# What a Tetratricopeptide Repeat Protein Asks of a Nanobody

The target is a tetratricopeptide repeat protein from Phycisphaerae; the sequence may be one domain of it.

Target sequence: MSNASDRLTKLQAMLERQPGDTFTLYAIGLEYKKAGDHERAIEHLDKVIQFDPGYCYAYYQKGQILETVGDIDAAKTVYQAGIASARAKGDAHALSELQGALQMIE

Starting nanobody, numbered sequentially along the chain: QVQLQESGGGLVQAGGSLRLSCAASGSTSSIELMGWYRQAPGKQRELVAVIYKGVTSYADSVKGRFTISRDNAKNTVYLQMDSLRPEDTAVYYCNALSEGRYGIDYWGQGTQVTVSS

Computed backbone of the complex, before any changes:
């Protein structure tokens, strides 16, 4: 609880200095995910994808959150988008992980 | 997998200095942000300092006294602690935040810092 609050504040300050930094947005999204704020987590992961459609793990994390909240159809859709992204980027590791995640819920 | 190992803790008199080191090993290419946290007996763990792409940020209680730095070639982060006070007594933990599926947070085992009055 306290660790998430402290780091989230510092990450938000870093984002103000560099608003389009995809790692900072990703890290903020995961702080919200750890805190159980799934709406804000997804909001930040969507911004990651907006700035860098090739940020393959943003799709993975969003799919994981959607599974957690029970929206399996949305999770499948996001994993499929991530697979397309990983193929376009040539990221074999991310492709394998996204395919595995999709397979687990098909 | 990333493993973090802290060193440099110990007993020091108030007003003294210590330098903590944290060496990262394993899949270190994915580490983006590193930092130091501390936990005093009976208290919650608190953030002390973070460093990301050369940008540093500090807890108010340590500003001007502590300096975080990072040697990317060695995958090592440092905390220079000057003008130490008894209230700085705590276990200090290294933290690394990575991009990737498995490990957003990696934590070291901690190193004890004790500041005597």

Every structure and every binding effect described here is computed, not measured.

## 1. Serine 57 to threonine, aspartate 105 to alanine

What happens when serine 57 to threonine, in CDR2, is combined with aspartate 105 to alanine, in CDR3?

Predicted binding is strongly reduced, so the starting design remains the best design so far. There, Ser57 only grazes the target's Lys10, while Asp105 forms salt bridges with the target's Arg7 and Lys34. The mutant has no reliable modelled placement, so its new contacts cannot be read. Losing a negative charge that faces two positive ones probably hurts, but the pair does not isolate either substitution.

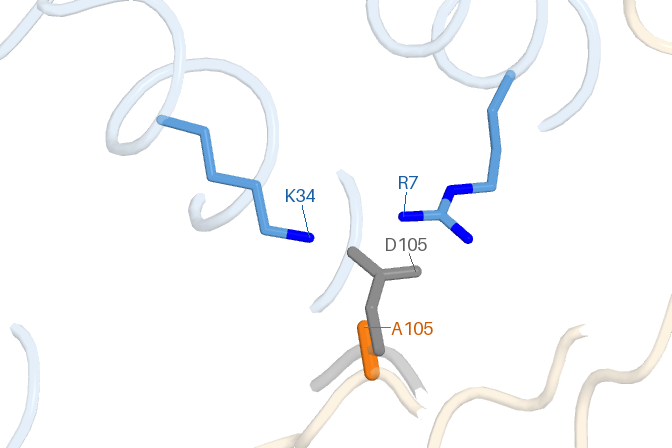
Aspartate 105 to alanine, laid onto the earlier design's pose, with the old side chain in gray, the new one in orange and the target's Arg7 and Lys34 in blue. Only one of the repeated predictions is pictured each time, with dashes for its possible hydrogen bonds; the description keeps to bonds found in a majority of the models.

## 2. Arginine 101 to phenylalanine

How does the interface respond to arginine 101 to phenylalanine, in CDR3?

The modelled interaction gets much stronger, and this mutant becomes the best design so far. Arg101 contacts the target's Tyr57 and Glu97, with a salt bridge to Glu97. Phe101 gives up that bridge but touches the target's Cys56, Tyr57, Tyr60, His93, Ala94 and Glu97, and its backbone hydrogen-bonds to Gln61. A flat aromatic ring likely suits this largely aromatic surface better than a charged chain does.

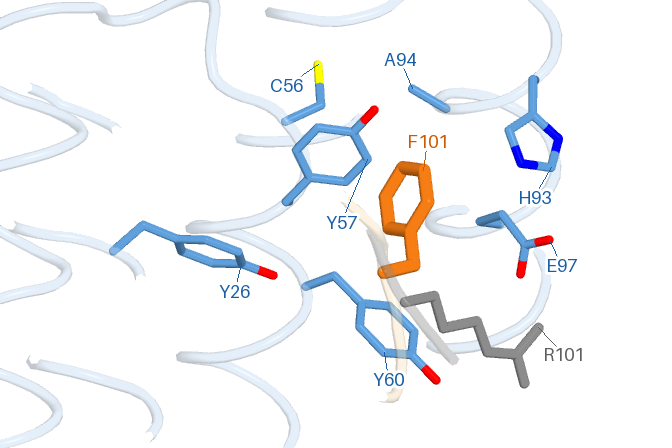
Arginine 101 to phenylalanine, with the target's Tyr26, Cys56, Tyr57, Tyr60, His93, Ala94 and Glu97.

## 3. Leucine 97 to isoleucine

Does it matter which of two similar side chains sits at position 97 of CDR3, if leucine 97 to isoleucine is the only substitution?

It does: the mutant is expected to be a weaker binder, and leucine stays. Yet both residues pack against the same target residues, Arg7 and Phe23, so the contacts don't explain the loss. The two side chains are equal in size but branch differently, so shape may be the reason.

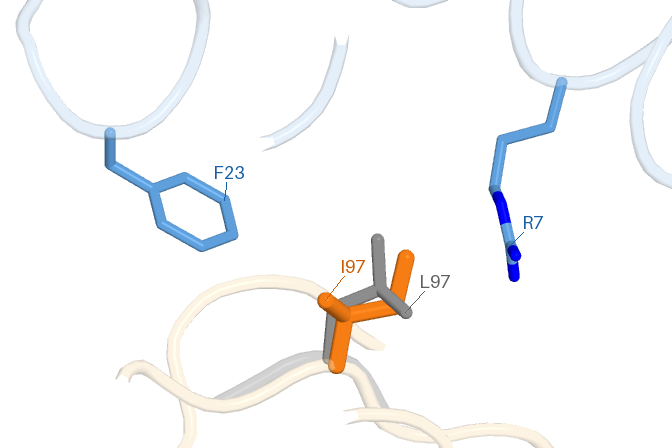
Leucine 97 to isoleucine, with the target's Arg7 and Phe23.

## 4. Glutamate 99 to arginine

What does reversing a charge do in CDR3, through glutamate 99 to arginine?

Predicted binding is essentially unchanged, and the best design so far keeps its glutamate. Glu99 lies against the target's Phe23, Tyr55 and Tyr57 and hydrogen-bonds to Tyr55. Arg99 loses Tyr55 but still covers Phe23 and Tyr57. The binder's Ile104 also gains contact with Phe23, which may help balance the loss.

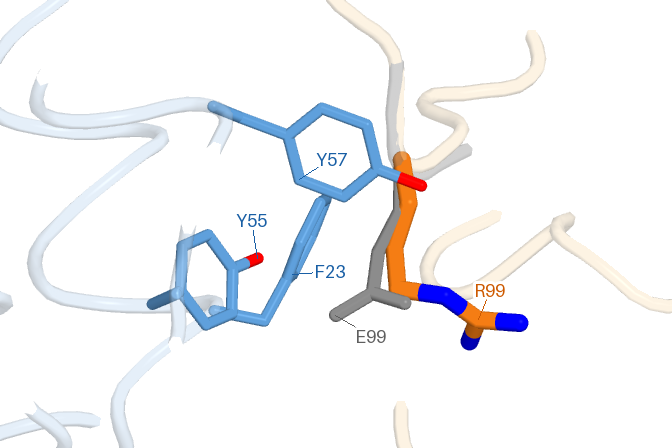
Glutamate 99 to arginine, with the target's Phe23, Tyr55 and Tyr57.

## 5. Serine 98 to lysine, phenylalanine 101 to lysine

How does CDR3 take two new lysines, from serine 98 to lysine and phenylalanine 101 to lysine?

A large predicted loss follows, and neither substitution is kept. Ser98 had only a marginal contact with the target's Phe23, and Lys98 has no lasting one. Lys101 keeps the target's Tyr57, Tyr60 and Glu97 but loses Cys56, His93, Ala94 and the backbone hydrogen bond to Gln61. A charged, flexible chain is probably a poor replacement for an aromatic ring here, though this pair cannot assign the blame.

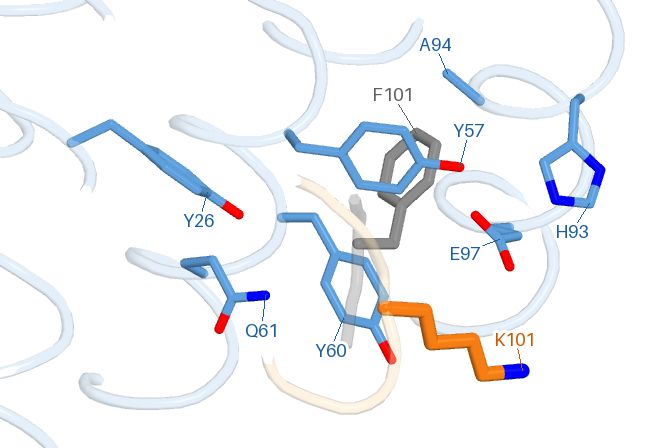
Phenylalanine 101 to lysine, with the target's Tyr26, Tyr57, Tyr60, Gln61, His93, Ala94 and Glu97.

## 6. Serine 57 to alanine

What changes if a single hydroxyl is removed from CDR2, by serine 57 to alanine?

The modelled interface improves, and the mutant becomes the best design so far. Both Ser57 and Ala57 pack on the target's Lys10, so the contact list gives no clear reason. The serine hydroxyl made no listed hydrogen bond to the target, so little may be lost with it.

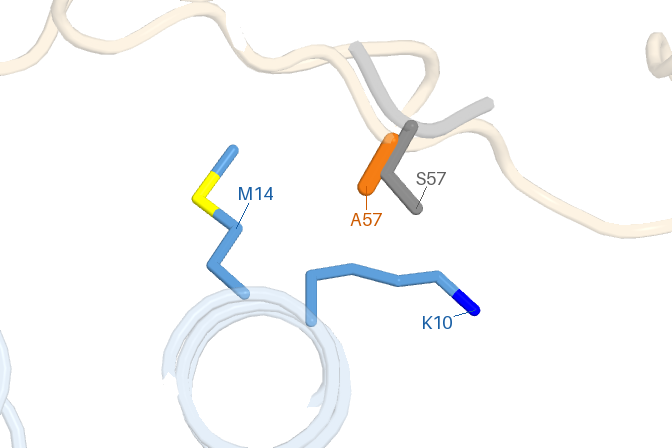
Serine 57 to alanine, with the target's Lys10 and Met14.

## 7. Tyrosine 52 to methionine

Can a flexible side chain stand in for an aromatic one in CDR2, with tyrosine 52 to methionine?

The predicted strength holds level, so the best design so far is left as it is. Tyr52 packs against the target's Met14, Asp21 and Phe23 and hydrogen-bonds to Asp21; Met52 keeps only Phe23. Meanwhile the binder's neighboring Lys53 gains a salt bridge with Asp21, which may compensate.

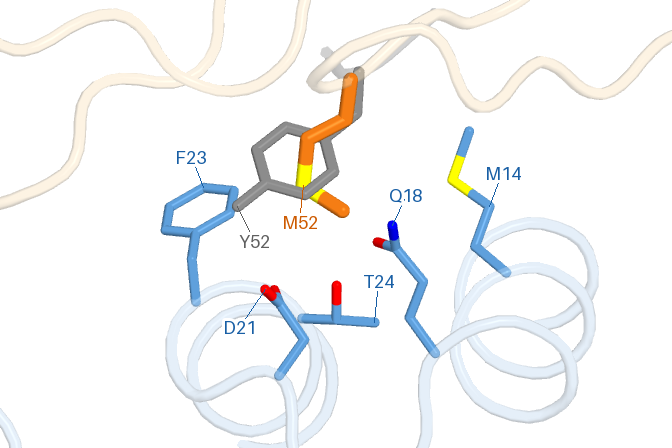
Tyrosine 52 to methionine, with the target's Met14, Gln18, Asp21, Phe23 and Thr24.

## 8. Leucine 33 to aspartate, glycine 103 to serine

What follows from leucine 33 to aspartate, in CDR1, together with glycine 103 to serine, in CDR3?

This mutant is expected to be a far weaker binder and is not carried forward. Leu33 packs on the target's Arg7 and Phe23, whereas Asp33 makes only faint contact with Met14 and Phe23. Gly103 loses its slight contacts with the target's Leu30 and Lys34. New contacts elsewhere, including a salt bridge from Lys53 to the target's Asp21, do not rescue the prediction. A small charged group probably fits poorly beside Phe23, but the substitutions were not separated.

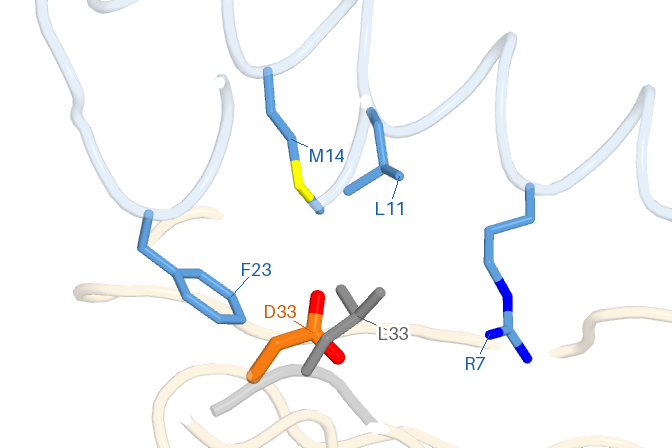
Leucine 33 to aspartate, with the target's Arg7, Leu11, Met14 and Phe23.

## 9. Valine 55 to threonine

Does CDR2 respond to a slightly more polar side chain, in valine 55 to threonine?

Hardly: predicted binding is unchanged, and valine stays in the best design so far. Either residue packs on the target's Met14 and Arg17. The two are similar in size, which fits the level result.

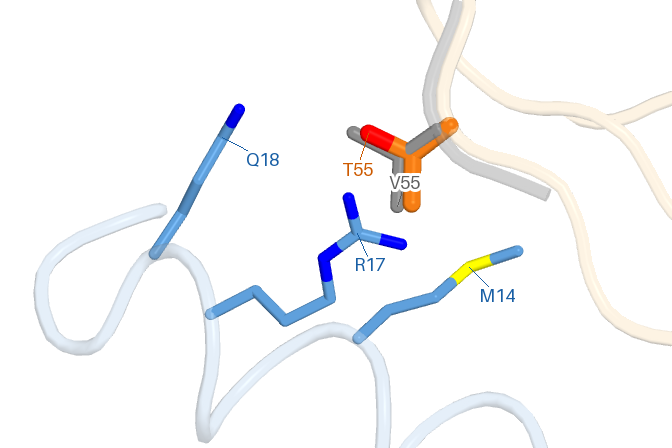
Valine 55 to threonine, with the target's Met14, Arg17 and Gln18.

## 10. Tyrosine 102 to phenylalanine

How much does one hydroxyl count in CDR3, when tyrosine 102 to phenylalanine removes it?

Enough for the modelled interaction to get weaker, so tyrosine is retained. Both side chains pack on the target's Tyr60, but only Tyr102 hydrogen-bonds to the target's Glu97. Losing that polar contact is the likely reason.

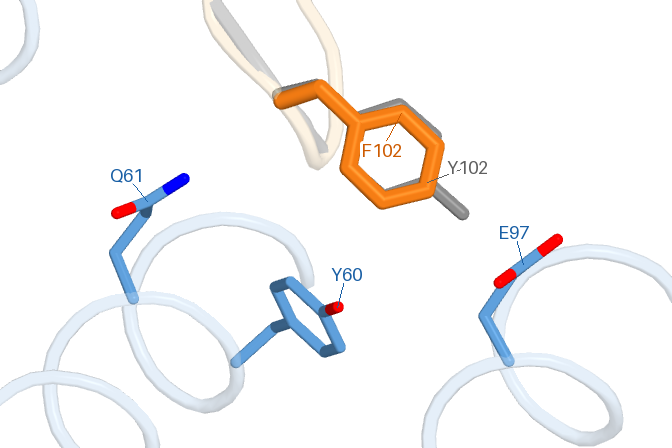
Tyrosine 102 to phenylalanine, with the target's Tyr60, Gln61 and Glu97.

## 11. Leucine 33 to tyrosine, glutamate 99 to arginine

What if leucine 33 to tyrosine, in CDR1, is paired with glutamate 99 to arginine, in CDR3?

Predicted binding is improved, and both substitutions enter the best design so far. Leu33 touches the target's Arg7 and Phe23; Tyr33 reaches Leu11, Met14, Phe23 and Thr24 and hydrogen-bonds to Thr24. Arg99 again gives up Tyr55 while keeping Phe23 and Tyr57. Elsewhere, Lys53 gains a salt bridge with the target's Asp21. Tyrosine's larger, partly polar side chain may help, but the pair alone cannot divide the credit.

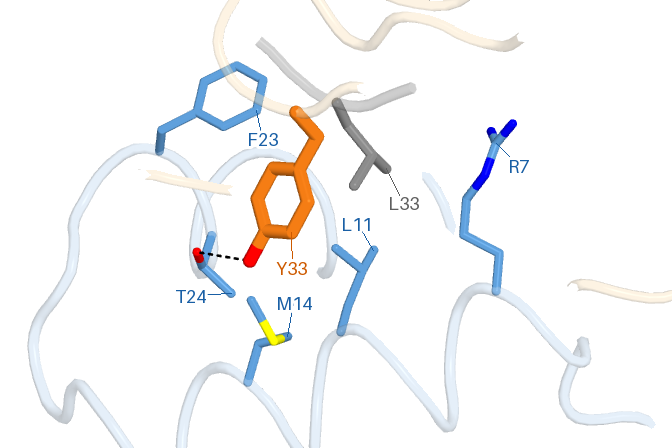
Leucine 33 to tyrosine, with the target's Arg7, Leu11, Met14, Phe23 and Thr24.

## 12. Leucine 97 to isoleucine, phenylalanine 101 to tyrosine

How does CDR3 fare with leucine 97 to isoleucine and phenylalanine 101 to tyrosine together?

The modelled interface deteriorates badly, and both original residues stay. Ile97 keeps the target's Arg7 and Phe23. Tyr101 keeps most of phenylalanine's contacts, including the backbone hydrogen bond to Gln61, but loses Cys56. The added hydroxyl may be unwelcome at 101; still, isoleucine 97 was unfavorable alone in an earlier design, so the blame is unresolved.

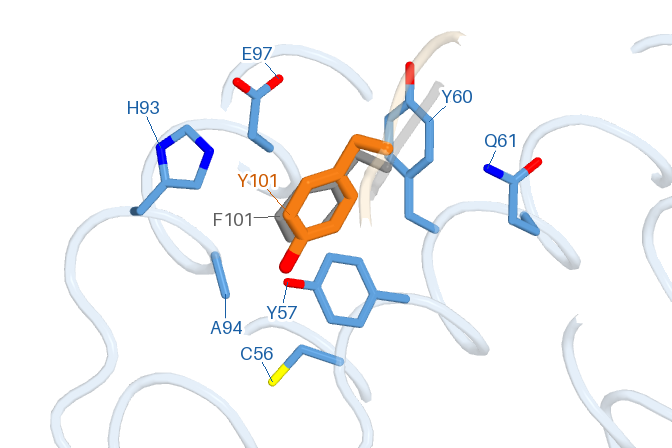
Phenylalanine 101 to tyrosine, with the target's Cys56, Tyr57, Tyr60, Gln61, His93, Ala94 and Glu97.

## 13. Glutamate 32 to isoleucine, arginine 99 to tryptophan

Do more hydrophobic side chains help when glutamate 32 to isoleucine, in CDR1, joins arginine 99 to tryptophan, in CDR3?

No, there is a large predicted loss, and the best design so far stands. Ile32 still packs on the target's Phe23. Trp99 trades Tyr57 for Tyr26, Ala27 and Leu30 while keeping Phe23, but the whole binder shifts. Tyr37 loses its hydrogen bond to the target's Arg7, and Leu47 its backbone hydrogen bond to Asp6. Tryptophan's bulk may force the shift, though the pair leaves that open.

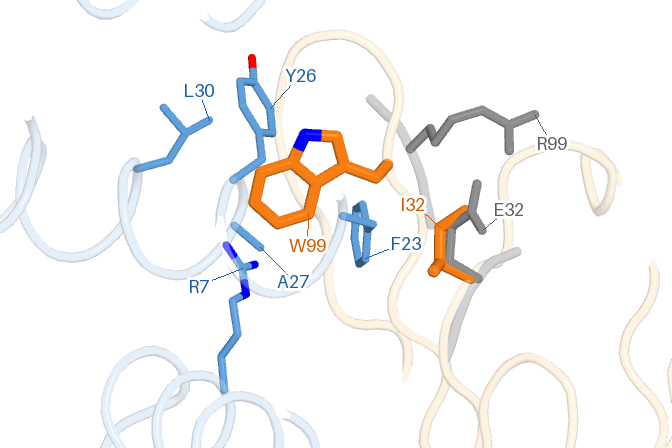
Arginine 99 to tryptophan and glutamate 32 to isoleucine, with the old binder laid onto the new pose and the target's Arg7, Phe23, Tyr26, Ala27 and Leu30.

## 14. Tyrosine 33 to leucine

What does tyrosine 33 to leucine, in CDR1, reveal when Arg99 is left in place?

The mutant is expected to be a weaker binder, so tyrosine stays. Leu33 keeps the target's Met14 but loses Leu11, Phe23, Thr24 and the hydrogen bond to Thr24. This single substitution isolates position 33 and supports tyrosine there, probably for its size and polar group.

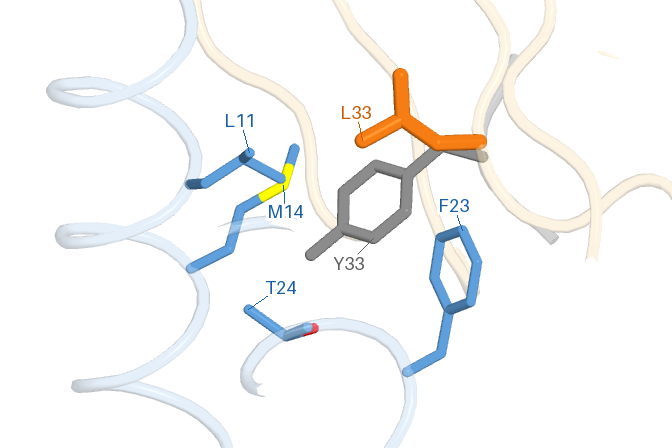
Tyrosine 33 to leucine, with the target's Leu11, Met14, Phe23 and Thr24.

## 15. Asparagine 95 to tryptophan, glycine 100 to tyrosine

Is there room in CDR3 for two large aromatics, through asparagine 95 to tryptophan and glycine 100 to tyrosine?

Predicted binding is reduced, and neither is adopted. Trp95 packs on the target's Arg7, which Asn95 only grazed. Gly100, however, gives a backbone hydrogen bond to the target's Tyr26, and Tyr100 makes no lasting contact. Phe101 also loses Cys56. Added bulk may disturb the loop, but which substitution matters is unknown.

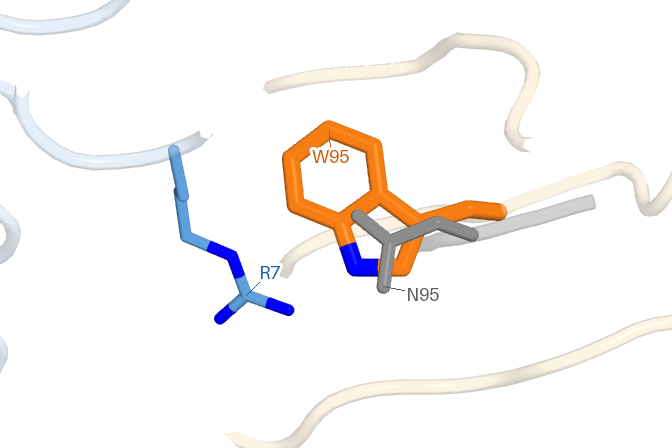
Asparagine 95 to tryptophan, with the target's Arg7.

## 16. Phenylalanine 101 to lysine

What does phenylalanine 101 to lysine do in CDR3 as the sole substitution?

The modelled interaction gets far weaker, and phenylalanine remains. Lys101 forms a salt bridge with the target's Glu97 and keeps the backbone hydrogen bond to Gln61, but it loses Cys56, His93 and Ala94. Tyr102 also loses its hydrogen bond to Glu97. One new charge pair apparently does not repay the lost aromatic packing.

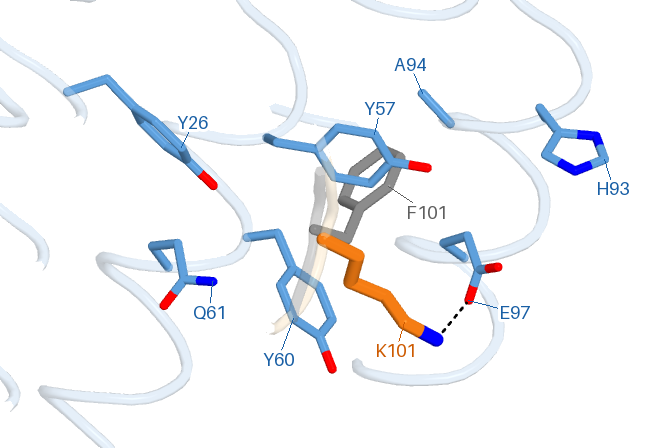
Phenylalanine 101 to lysine, with the target's Tyr26, Tyr57, Tyr60, Gln61, His93, Ala94 and Glu97.

## 17. Isoleucine 104 to proline

How does the end of CDR3 tolerate isoleucine 104 to proline?

Poorly: a large predicted loss leaves the best design so far unchanged. Ile104 packs on the target's Ala27 and Leu30, and Pro104 holds neither. Leu47 also loses its backbone hydrogen bond to the target's Asp6. Lost hydrophobic contact is a likely cause, and proline's rigidity may add to it.

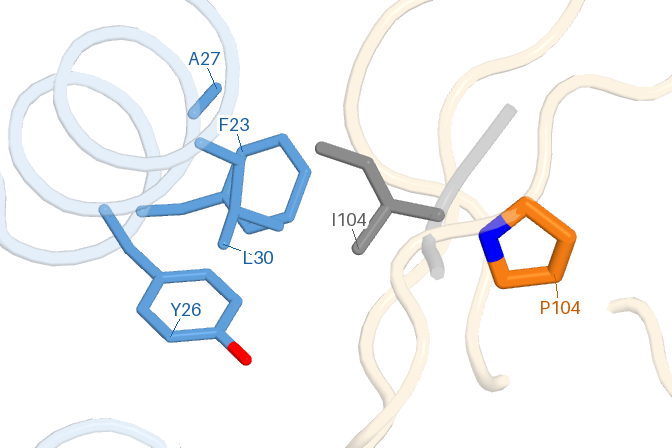
Isoleucine 104 to proline, with the target's Phe23, Tyr26, Ala27 and Leu30.

## 18. Phenylalanine 101 to methionine, isoleucine 104 to methionine

Can methionine serve at both CDR3 positions, with phenylalanine 101 to methionine and isoleucine 104 to methionine?

The modelled interface deteriorates, and neither substitution is kept. Met101 has backbone hydrogen bonds to the target's Tyr26 and Gln61 but loses Cys56 and His93. Met104 keeps no steady contact with Ala27 or Leu30. Methionine is hydrophobic but not aromatic, which may matter at 101; the pair does not say which change costs more.

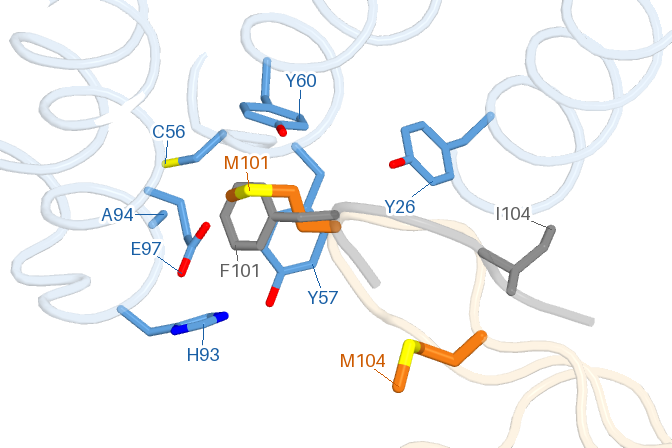
Phenylalanine 101 to methionine and isoleucine 104 to methionine, with the target's Tyr26, Cys56, Tyr57, Tyr60, His93, Ala94 and Glu97.

## The overall best design

The mutant from question 11 is the overall best. It carries tyrosine 33, alanine 57, arginine 99 and phenylalanine 101, and is predicted to bind far more strongly than the start.

Final nanobody sequence: QVQLQESGGGLVQAGGSLRLSCAASGSTSSIEYMGWYRQAPGKQRELVAVIYKGVTAYADSVKGRFTISRDNAKNTVYLQMDSLRPEDTAVYYCNALSRGFYGIDYWGQGTQVTVSS

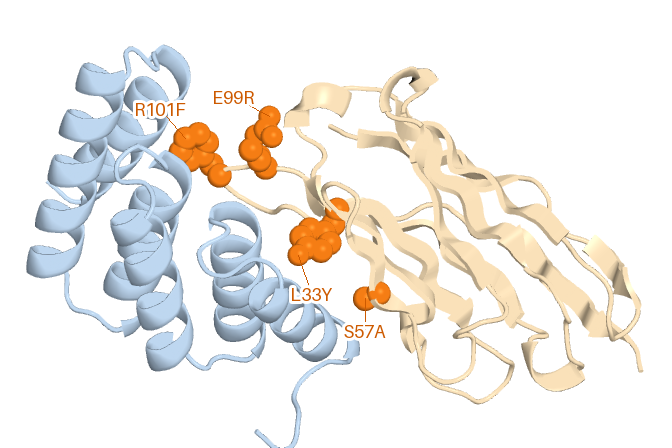
The whole final complex, with the target in pale blue, the binder in pale orange and the side chains that differ from the start as orange spheres.

## What this target wants from a binder

The predictions favor CDR3 as the core of the interface. Position 101 wants phenylalanine, set among the target's Cys56, Tyr57, Tyr60, His93 and Ala94. Arginine and lysine are clearly worse there; tyrosine and methionine also did poorly, but only alongside other changes. Next to it, tyrosine 102 earns its place with a hydrogen bond to the target's Glu97. Leucine is favored over isoleucine at 97, and isoleucine over proline at 104, beside the target's Ala27 and Leu30.

In CDR1, position 33 favors tyrosine over leucine, at least with Arg99 present; aspartate looks unsuitable, though it was tried only in a pair. In CDR2, alanine is preferred to serine at 57, while positions 52 and 55 accepted methionine and threonine at no predicted cost. Position 99 accepted either glutamate or arginine, but tryptophan came with a shifted pose and a large loss in a double mutant.

Keeping Asp105 opposite the target's positive Arg7 is sensible, although its removal was never tested alone. Above all, the predictions advise against putting a charge at 101 or proline at 104, and against assuming that a new contact or salt bridge will pay for lost packing.